The target was a Bacteroidota protein annotated as muconolactone delta-isomerase, or possibly one domain of it. Its site combined hydrophobic and aromatic side chains on several strands with neighboring loops and helices that also carried polar and charged groups.

Target sequence: MKFFSFIFPLLFSFLVSHAQENAQNTPSDSLMITIFMKHHQDKNIEELREIRNQNGFLENFPPPSAKVVNWYVMMGIGQVVTLRIPASELRTLNMAVEKSVWGAFSTEFYPTYDLYPHIRQAKEELSDKQP

Starting minibinder, 78 residues long: SEYSFEDLSPEEREMLLRAIKRYEEEYGDVDEEDAKEAIRKVVRFLFLAGGHGFGEMSEAVLAAIFELAIRRVRRKKR

Every structure and every effect on binding described here was computed, not measured. In the starting model, binder helices 2 and 3 lay against the target's Pro111 to His118 stretch, while helix 4 crossed its Ile33, Leu90 and Pro111. Each variant carried edits to the binder and was compared with the baseline, the best design up to that point.

The first variant combined p.Met57Leu and p.Leu68Lys. In a binder loop, Met57 had touched target Tyr113, while Leu68 on helix 4 had nestled among target Ile33, Leu90 and Pro111. The variant was predicted to bind far worse, and no reliable pose emerged. Burying a charge in a hydrophobic patch was a likely cause, although neither edit was tested alone.

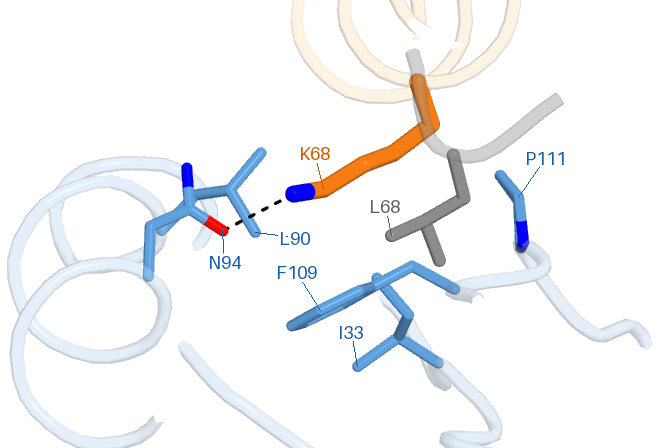
The p.Leu68Lys edit, with the old side chain in gray, the new one in orange, and target residues including Ile33, Leu90 and Pro111 in blue. Only one of the repeated predictions is pictured each time, with dashes for its possible hydrogen bonds; some don't hold up in repeat predictions, and the text doesn't count them.

Next came p.Phe45His and p.Gly53Ser. Phe45, on binder helix 2, had rested against target Pro111, Thr112 and Tyr113, and Gly53 on helix 3 had grazed that tyrosine. The pair underperformed in silico. The binder's placement became uncertain, perhaps because the smaller, more polar histidine was a poor substitute for a phenyl ring.

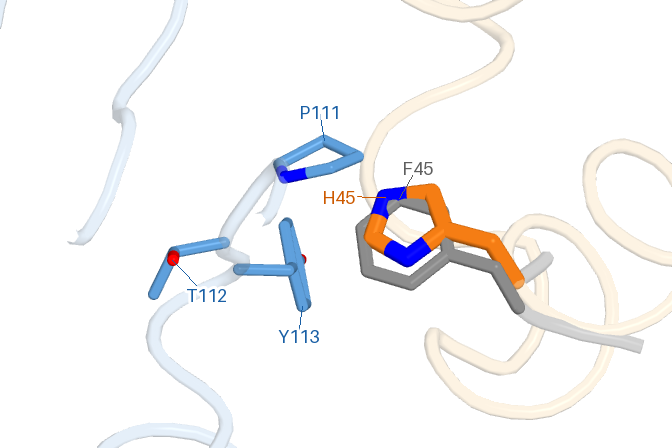
The p.Phe45His edit beside target Pro111, Thr112 and Tyr113.

A single edit, p.Leu68Tyr, replaced the leucine facing target Ile33, Leu90 and Pro111. Predicted binding was worse. There was no dependable pose to inspect, but a long ring tipped with a hydroxyl plausibly fitted this patch less well than a compact aliphatic side chain.

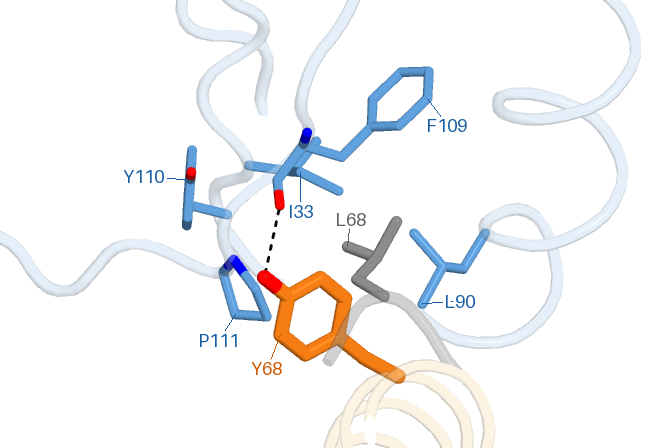
The p.Leu68Tyr edit among target Ile33, Leu90, Phe109 and Pro111.

Another variant carried p.Tyr27Trp on helix 1 with p.Val61His, p.Ala64Tyr and p.Arg72Phe on helix 4. Binder Tyr27 had touched target Arg91, Val61 had met target Asp29 and Ser30, and Arg72 had hydrogen-bonded to target Tyr110. Ala64 had just reached target Leu31, Ala87 and Leu90. The combination underperformed badly in silico and could not be placed with confidence. Several bulky rings may have crowded the interface.

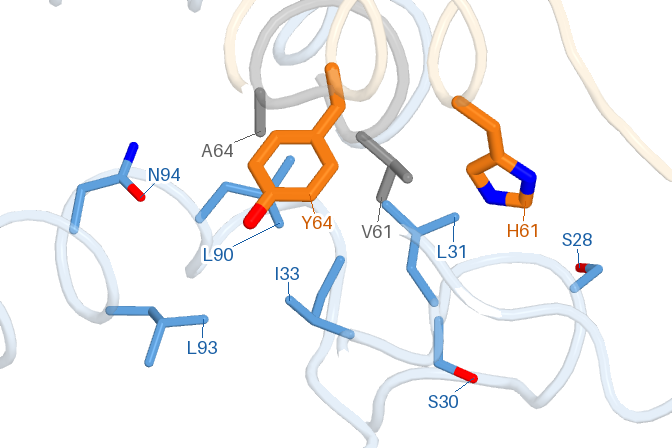
The p.Val61His and p.Ala64Tyr edits near target Ser30, Leu31, Ile33 and Leu90.

The set p.Tyr27Glu, p.Val61Ala, p.Glu67His and p.Arg72Gln revisited three of those positions and added binder Glu67, which had leaned on target Leu90 and formed a salt bridge with target Arg91. Predicted binding was about the same, so the baseline stayed. In a shifted pose, binder Glu27 took over the bridge, possibly offsetting its loss from helix 4. Ala61 still touched target Asp29, His67 still touched target Leu90, and Gln72 hydrogen-bonded to the backbone of target Phe109.

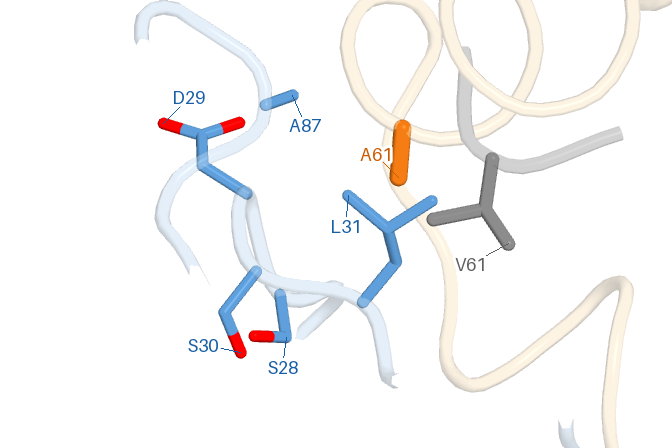
The p.Val61Ala edit beside target Asp29, Ser30 and Leu31.

With p.Glu56Pro and p.Arg72Asn, the binder exchanged a helix 3 glutamate that had hydrogen-bonded to target Tyr113 and His118, along with the arginine on target Tyr110. This variant roughly matched the baseline in silico and was not kept. The pose moved, leaving Pro56 without a steady contact, and Asn72 bonded to the backbone of target Phe109. Binder Glu26 replaced Glu67 as the salt-bridge partner of target Arg91, so gains may have balanced losses.

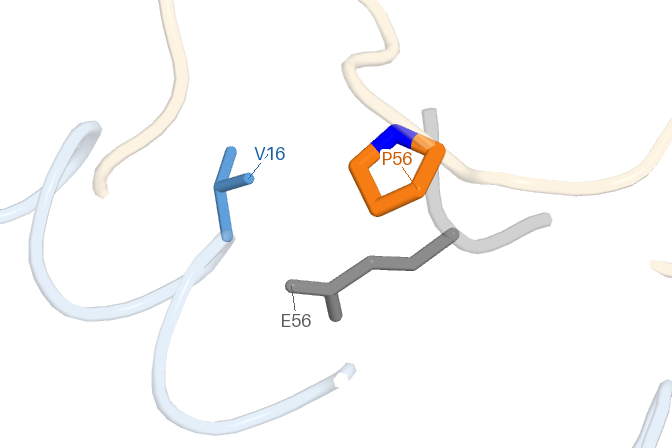
The p.Glu56Pro edit with target Val16, the old binder overlaid on the new pose.

The edits p.Leu48Val, p.Ile65Leu, p.Glu67Lys and p.Arg72Lys arrived together. Leu48 on helix 2 had brushed target Leu115, and the other three, on helix 4, had engaged target Pro111, Arg91 and Tyr110, respectively. Binding was predicted to be far worse, with no trustworthy pose. Putting lysine opposite target Arg91 could have turned attraction into repulsion, though the other edits may have contributed.

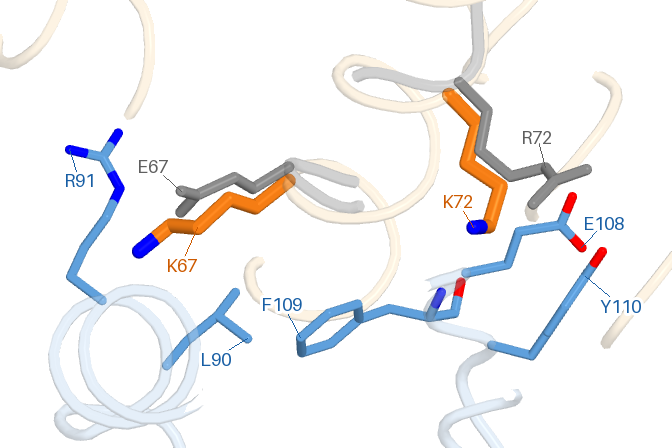
The p.Arg72Lys and p.Glu67Lys edits laid onto the earlier pose, near target Leu90, Arg91 and Tyr110.

Then p.Phe45Tyr was paired with p.Arg75Leu. The phenylalanine had covered target Pro111 through Tyr113, whereas the helix 4 arginine had only skimmed target Thr107 and Glu108. The variant underperformed in silico, and its docking was unresolved. The added hydroxyl might have been awkward in a snug spot, but its effect could not be separated from the loss of arginine.

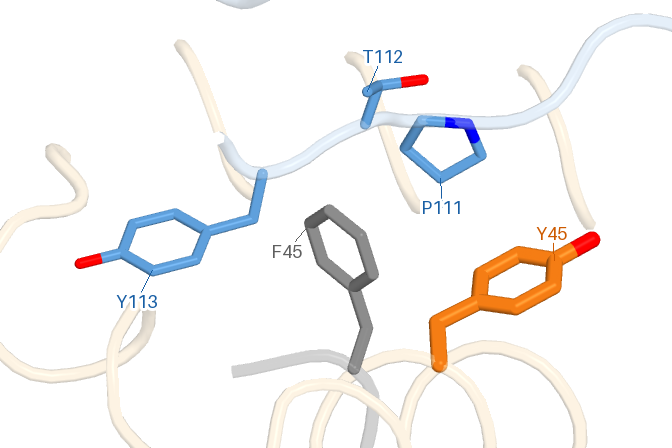
The p.Phe45Tyr edit against target Pro111, Thr112 and Tyr113.

On its own, p.Arg72Gln replaced the arginine that had lain against target Tyr110 and hydrogen-bonded to it. Predicted binding was essentially unchanged, and the starting design remained the baseline. Gln72 bonded to the backbone of target Phe109, while a shift brought binder Ala64 onto target Leu31 and binder Leu68 onto target Phe109. One hydrogen bond apparently stood in for another.

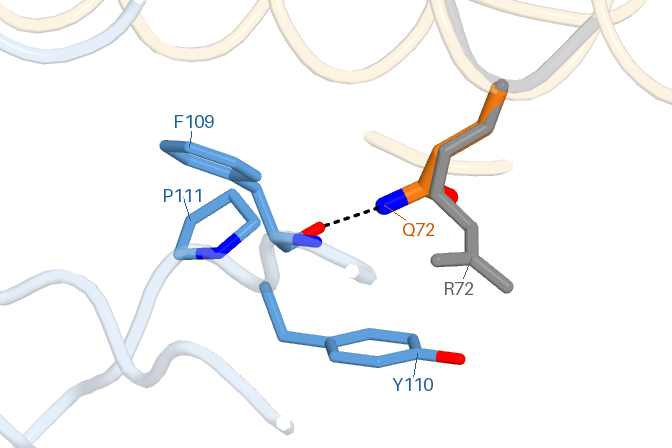
The p.Arg72Gln edit near target Phe109, Tyr110 and Pro111, with the old binder overlaid on the new pose.

One residue away, p.Arg71Met removed a helix 4 arginine that had hydrogen-bonded to target Asn94. It outperformed the starting design in silico and became the baseline. Met71 made only glancing contact with that asparagine, so no new interaction explained the gain. One possibility was that a neutral side chain cost less to shield from water at the edge of the hydrophobic patch.

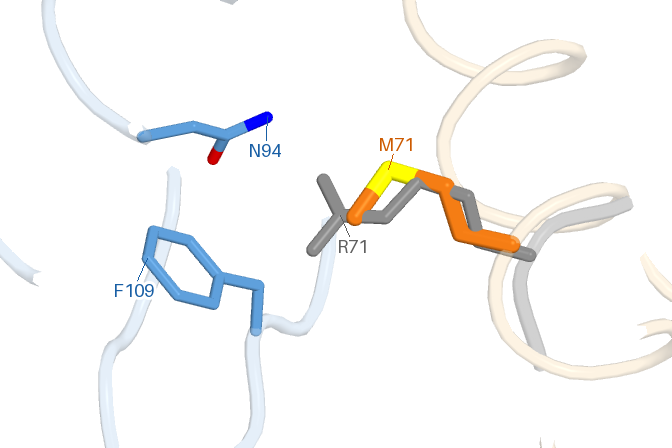
The p.Arg71Met edit beside target Asn94 and Phe109.

Onto that design went p.Phe5Leu, p.Phe47Lys, p.Gly53Ala and p.Met57Tyr. Of the four old residues, only Met57 had made a steady contact, with target Tyr113. The variant was predicted to bind better, and all four edits were carried forward. Ala53 now pressed against target Tyr113, Tyr57 only grazed the target, and Leu5 and Lys47 made no lasting contact. Binder Ser58 lost a backbone hydrogen bond to target Ser28. Alanine may have helped by adding packing and steadying helix 3, but no variant isolated it.

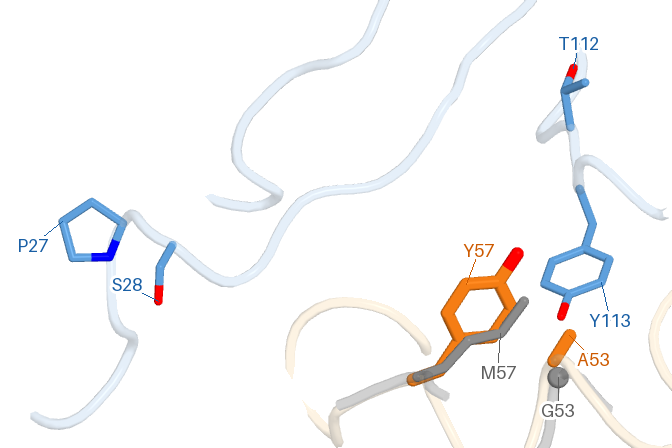
The p.Met57Tyr and p.Gly53Ala edits near target Ser28, Thr112 and Tyr113.

The pair p.Phe45Trp and p.Glu67Ser altered the ring on target Pro111 through Tyr113 and the glutamate bridged to target Arg91. It underperformed the baseline by a wide margin in silico. Trp45 held on to target Pro111 alone, and Ser67 scarcely reached target Leu90 and formed no bridge. Poorer ring fit and the missing charge pair probably both mattered.

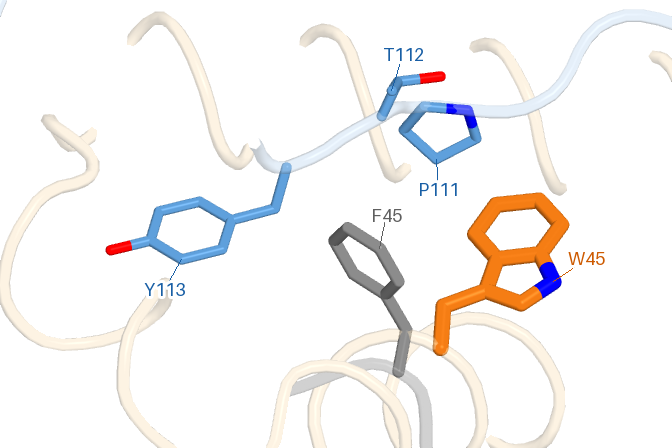
The p.Phe45Trp edit beside target Pro111, Thr112 and Tyr113.

On helix 4, p.Leu68Ile was combined with p.Arg72Gln. In this baseline, Leu68 had contacted target Ile33, Leu90, Phe109 and Pro111, and Arg72 had bonded to target Tyr110. Predicted binding improved, and both edits were kept. Ile68 retained the same partners, while Gln72 bonded to the backbone of target Phe109 and still rested on target Tyr110. Since the glutamine alone had been neutral in an earlier background, isoleucine's shape may have supplied a closer fit, alone or together with it.

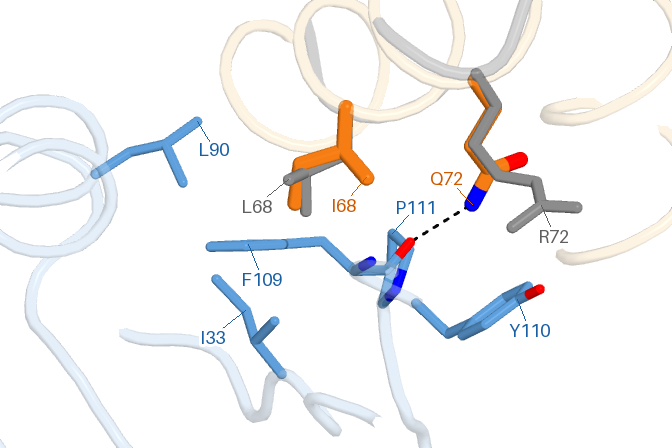
The p.Leu68Ile and p.Arg72Gln edits near target Ile33, Leu90, Phe109 and Tyr110, with the old binder overlaid on the new pose.

Two alanines grew in p.Ala53Gln and p.Ala64Leu. The first had sat on target Tyr113, the second on target Leu31 and Ala87. This variant was predicted to bind much worse. Both new residues kept those partners, and Leu64 even added target Leu90, but binder Glu67 lost its bridge to target Arg91 and binder Met71 left target Phe109. The extra bulk may have nudged helix 4 away from more useful interactions.

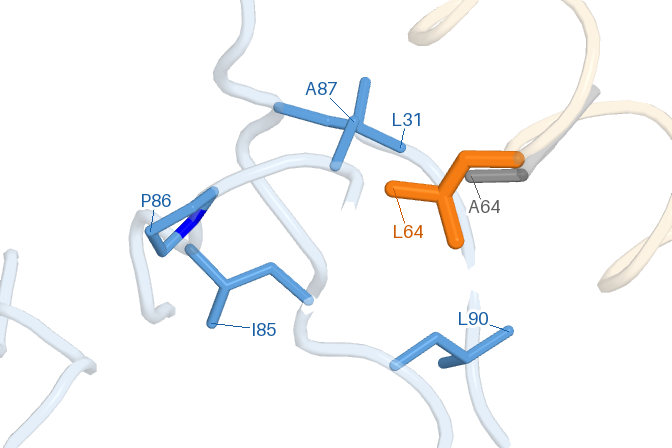
The p.Ala64Leu edit among target Leu31, Ala87 and Leu90.

A further variant bundled p.Arg18Met, p.Phe45Leu, p.Ala60Lys and p.Met71Leu. Binder Arg18 had lacked a steady contact, Phe45 had covered target Pro111 through Tyr113, Ala60 had brushed target Ala87, and Met71 had rested on target Phe109. In silico, it underperformed heavily. Leu45 and Lys60 made only faint contacts, and Met18 and Leu71 made no steady ones. Losing the phenyl ring's broad packing was a plausible cause.

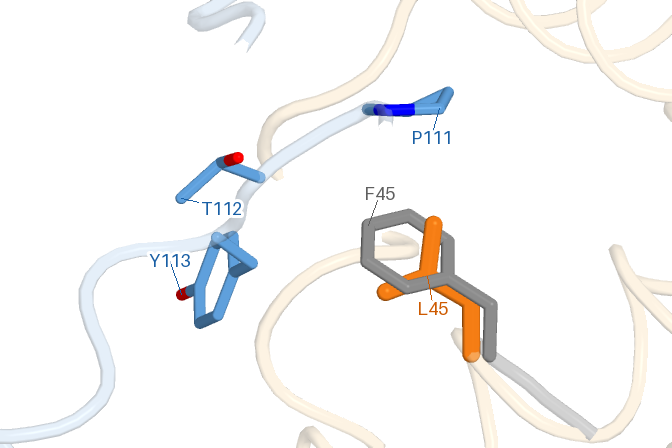
The p.Phe45Leu edit facing target Pro111, Thr112 and Tyr113.

The edits p.Lys36Glu on helix 2 and p.Ile70Leu on helix 4 changed residues with no consistent target contact. The variant outperformed the baseline in silico, and both were retained. Neither new side chain engaged the target, and binder Met71 lost its packing on target Phe109, so the contacts did not explain the result. An effect on overall charge or helix stability was possible.

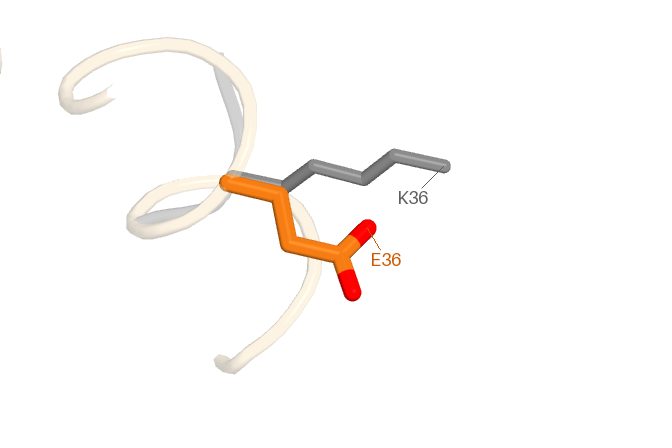
The p.Lys36Glu edit, with no target residue close enough to be drawn.

That variant was the best overall, predicted to bind far better than the starting design and modelled with a confident interface. It carried p.Phe5Leu, p.Lys36Glu, p.Phe47Lys, p.Gly53Ala, p.Met57Tyr, p.Leu68Ile, p.Ile70Leu, p.Arg71Met and p.Arg72Gln.

Final sequence: SEYSLEDLSPEEREMLLRAIKRYEEEYGDVDEEDAEEAIRKVVRFLKLAGGHAFGEYSEAVLAAIFEIALMQVRRKKR

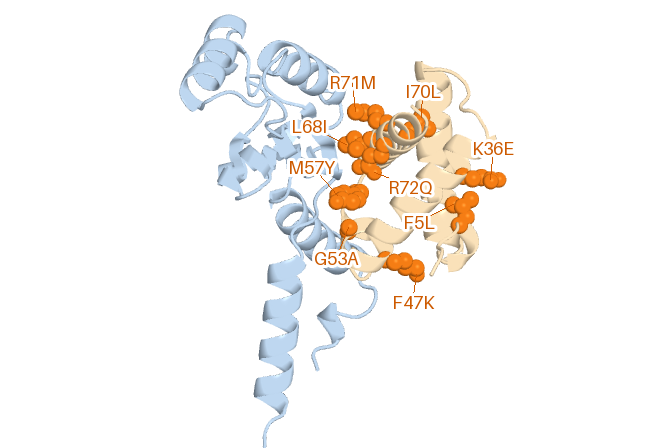
The final complex, with the target in pale blue, the binder in pale orange, and side chains that differ from the start as orange spheres.

For this target, the predictions favored two hydrophobic anchors on the binder: Phe45 over target Pro111, Thr112 and Tyr113, and a branched aliphatic residue at position 68 among target Ile33, Leu90, Phe109 and Pro111. Binder Val61 and Ile65 extended that surface, and alanines at 49, 53 and 64 fitted where the helices approached the target closely. Methionine was preferred to arginine at 71.

Around the anchors, the favored designs offered target Arg91 an acidic partner, usually binder Glu67. The best also had hydrogen bonds from Gln72 to the backbone of target Phe109, from Ser58 to target Ser28 and Asp29, and from Glu56 to target Tyr113, though positions 56 and 72 tolerated some change. The predictions argued against tyrosine at binder position 68. With less certainty, because the edits came in groups, they also disfavored lysine there, replacing Phe45, adding bulk at 64, and leaving target Arg91 without an opposite charge.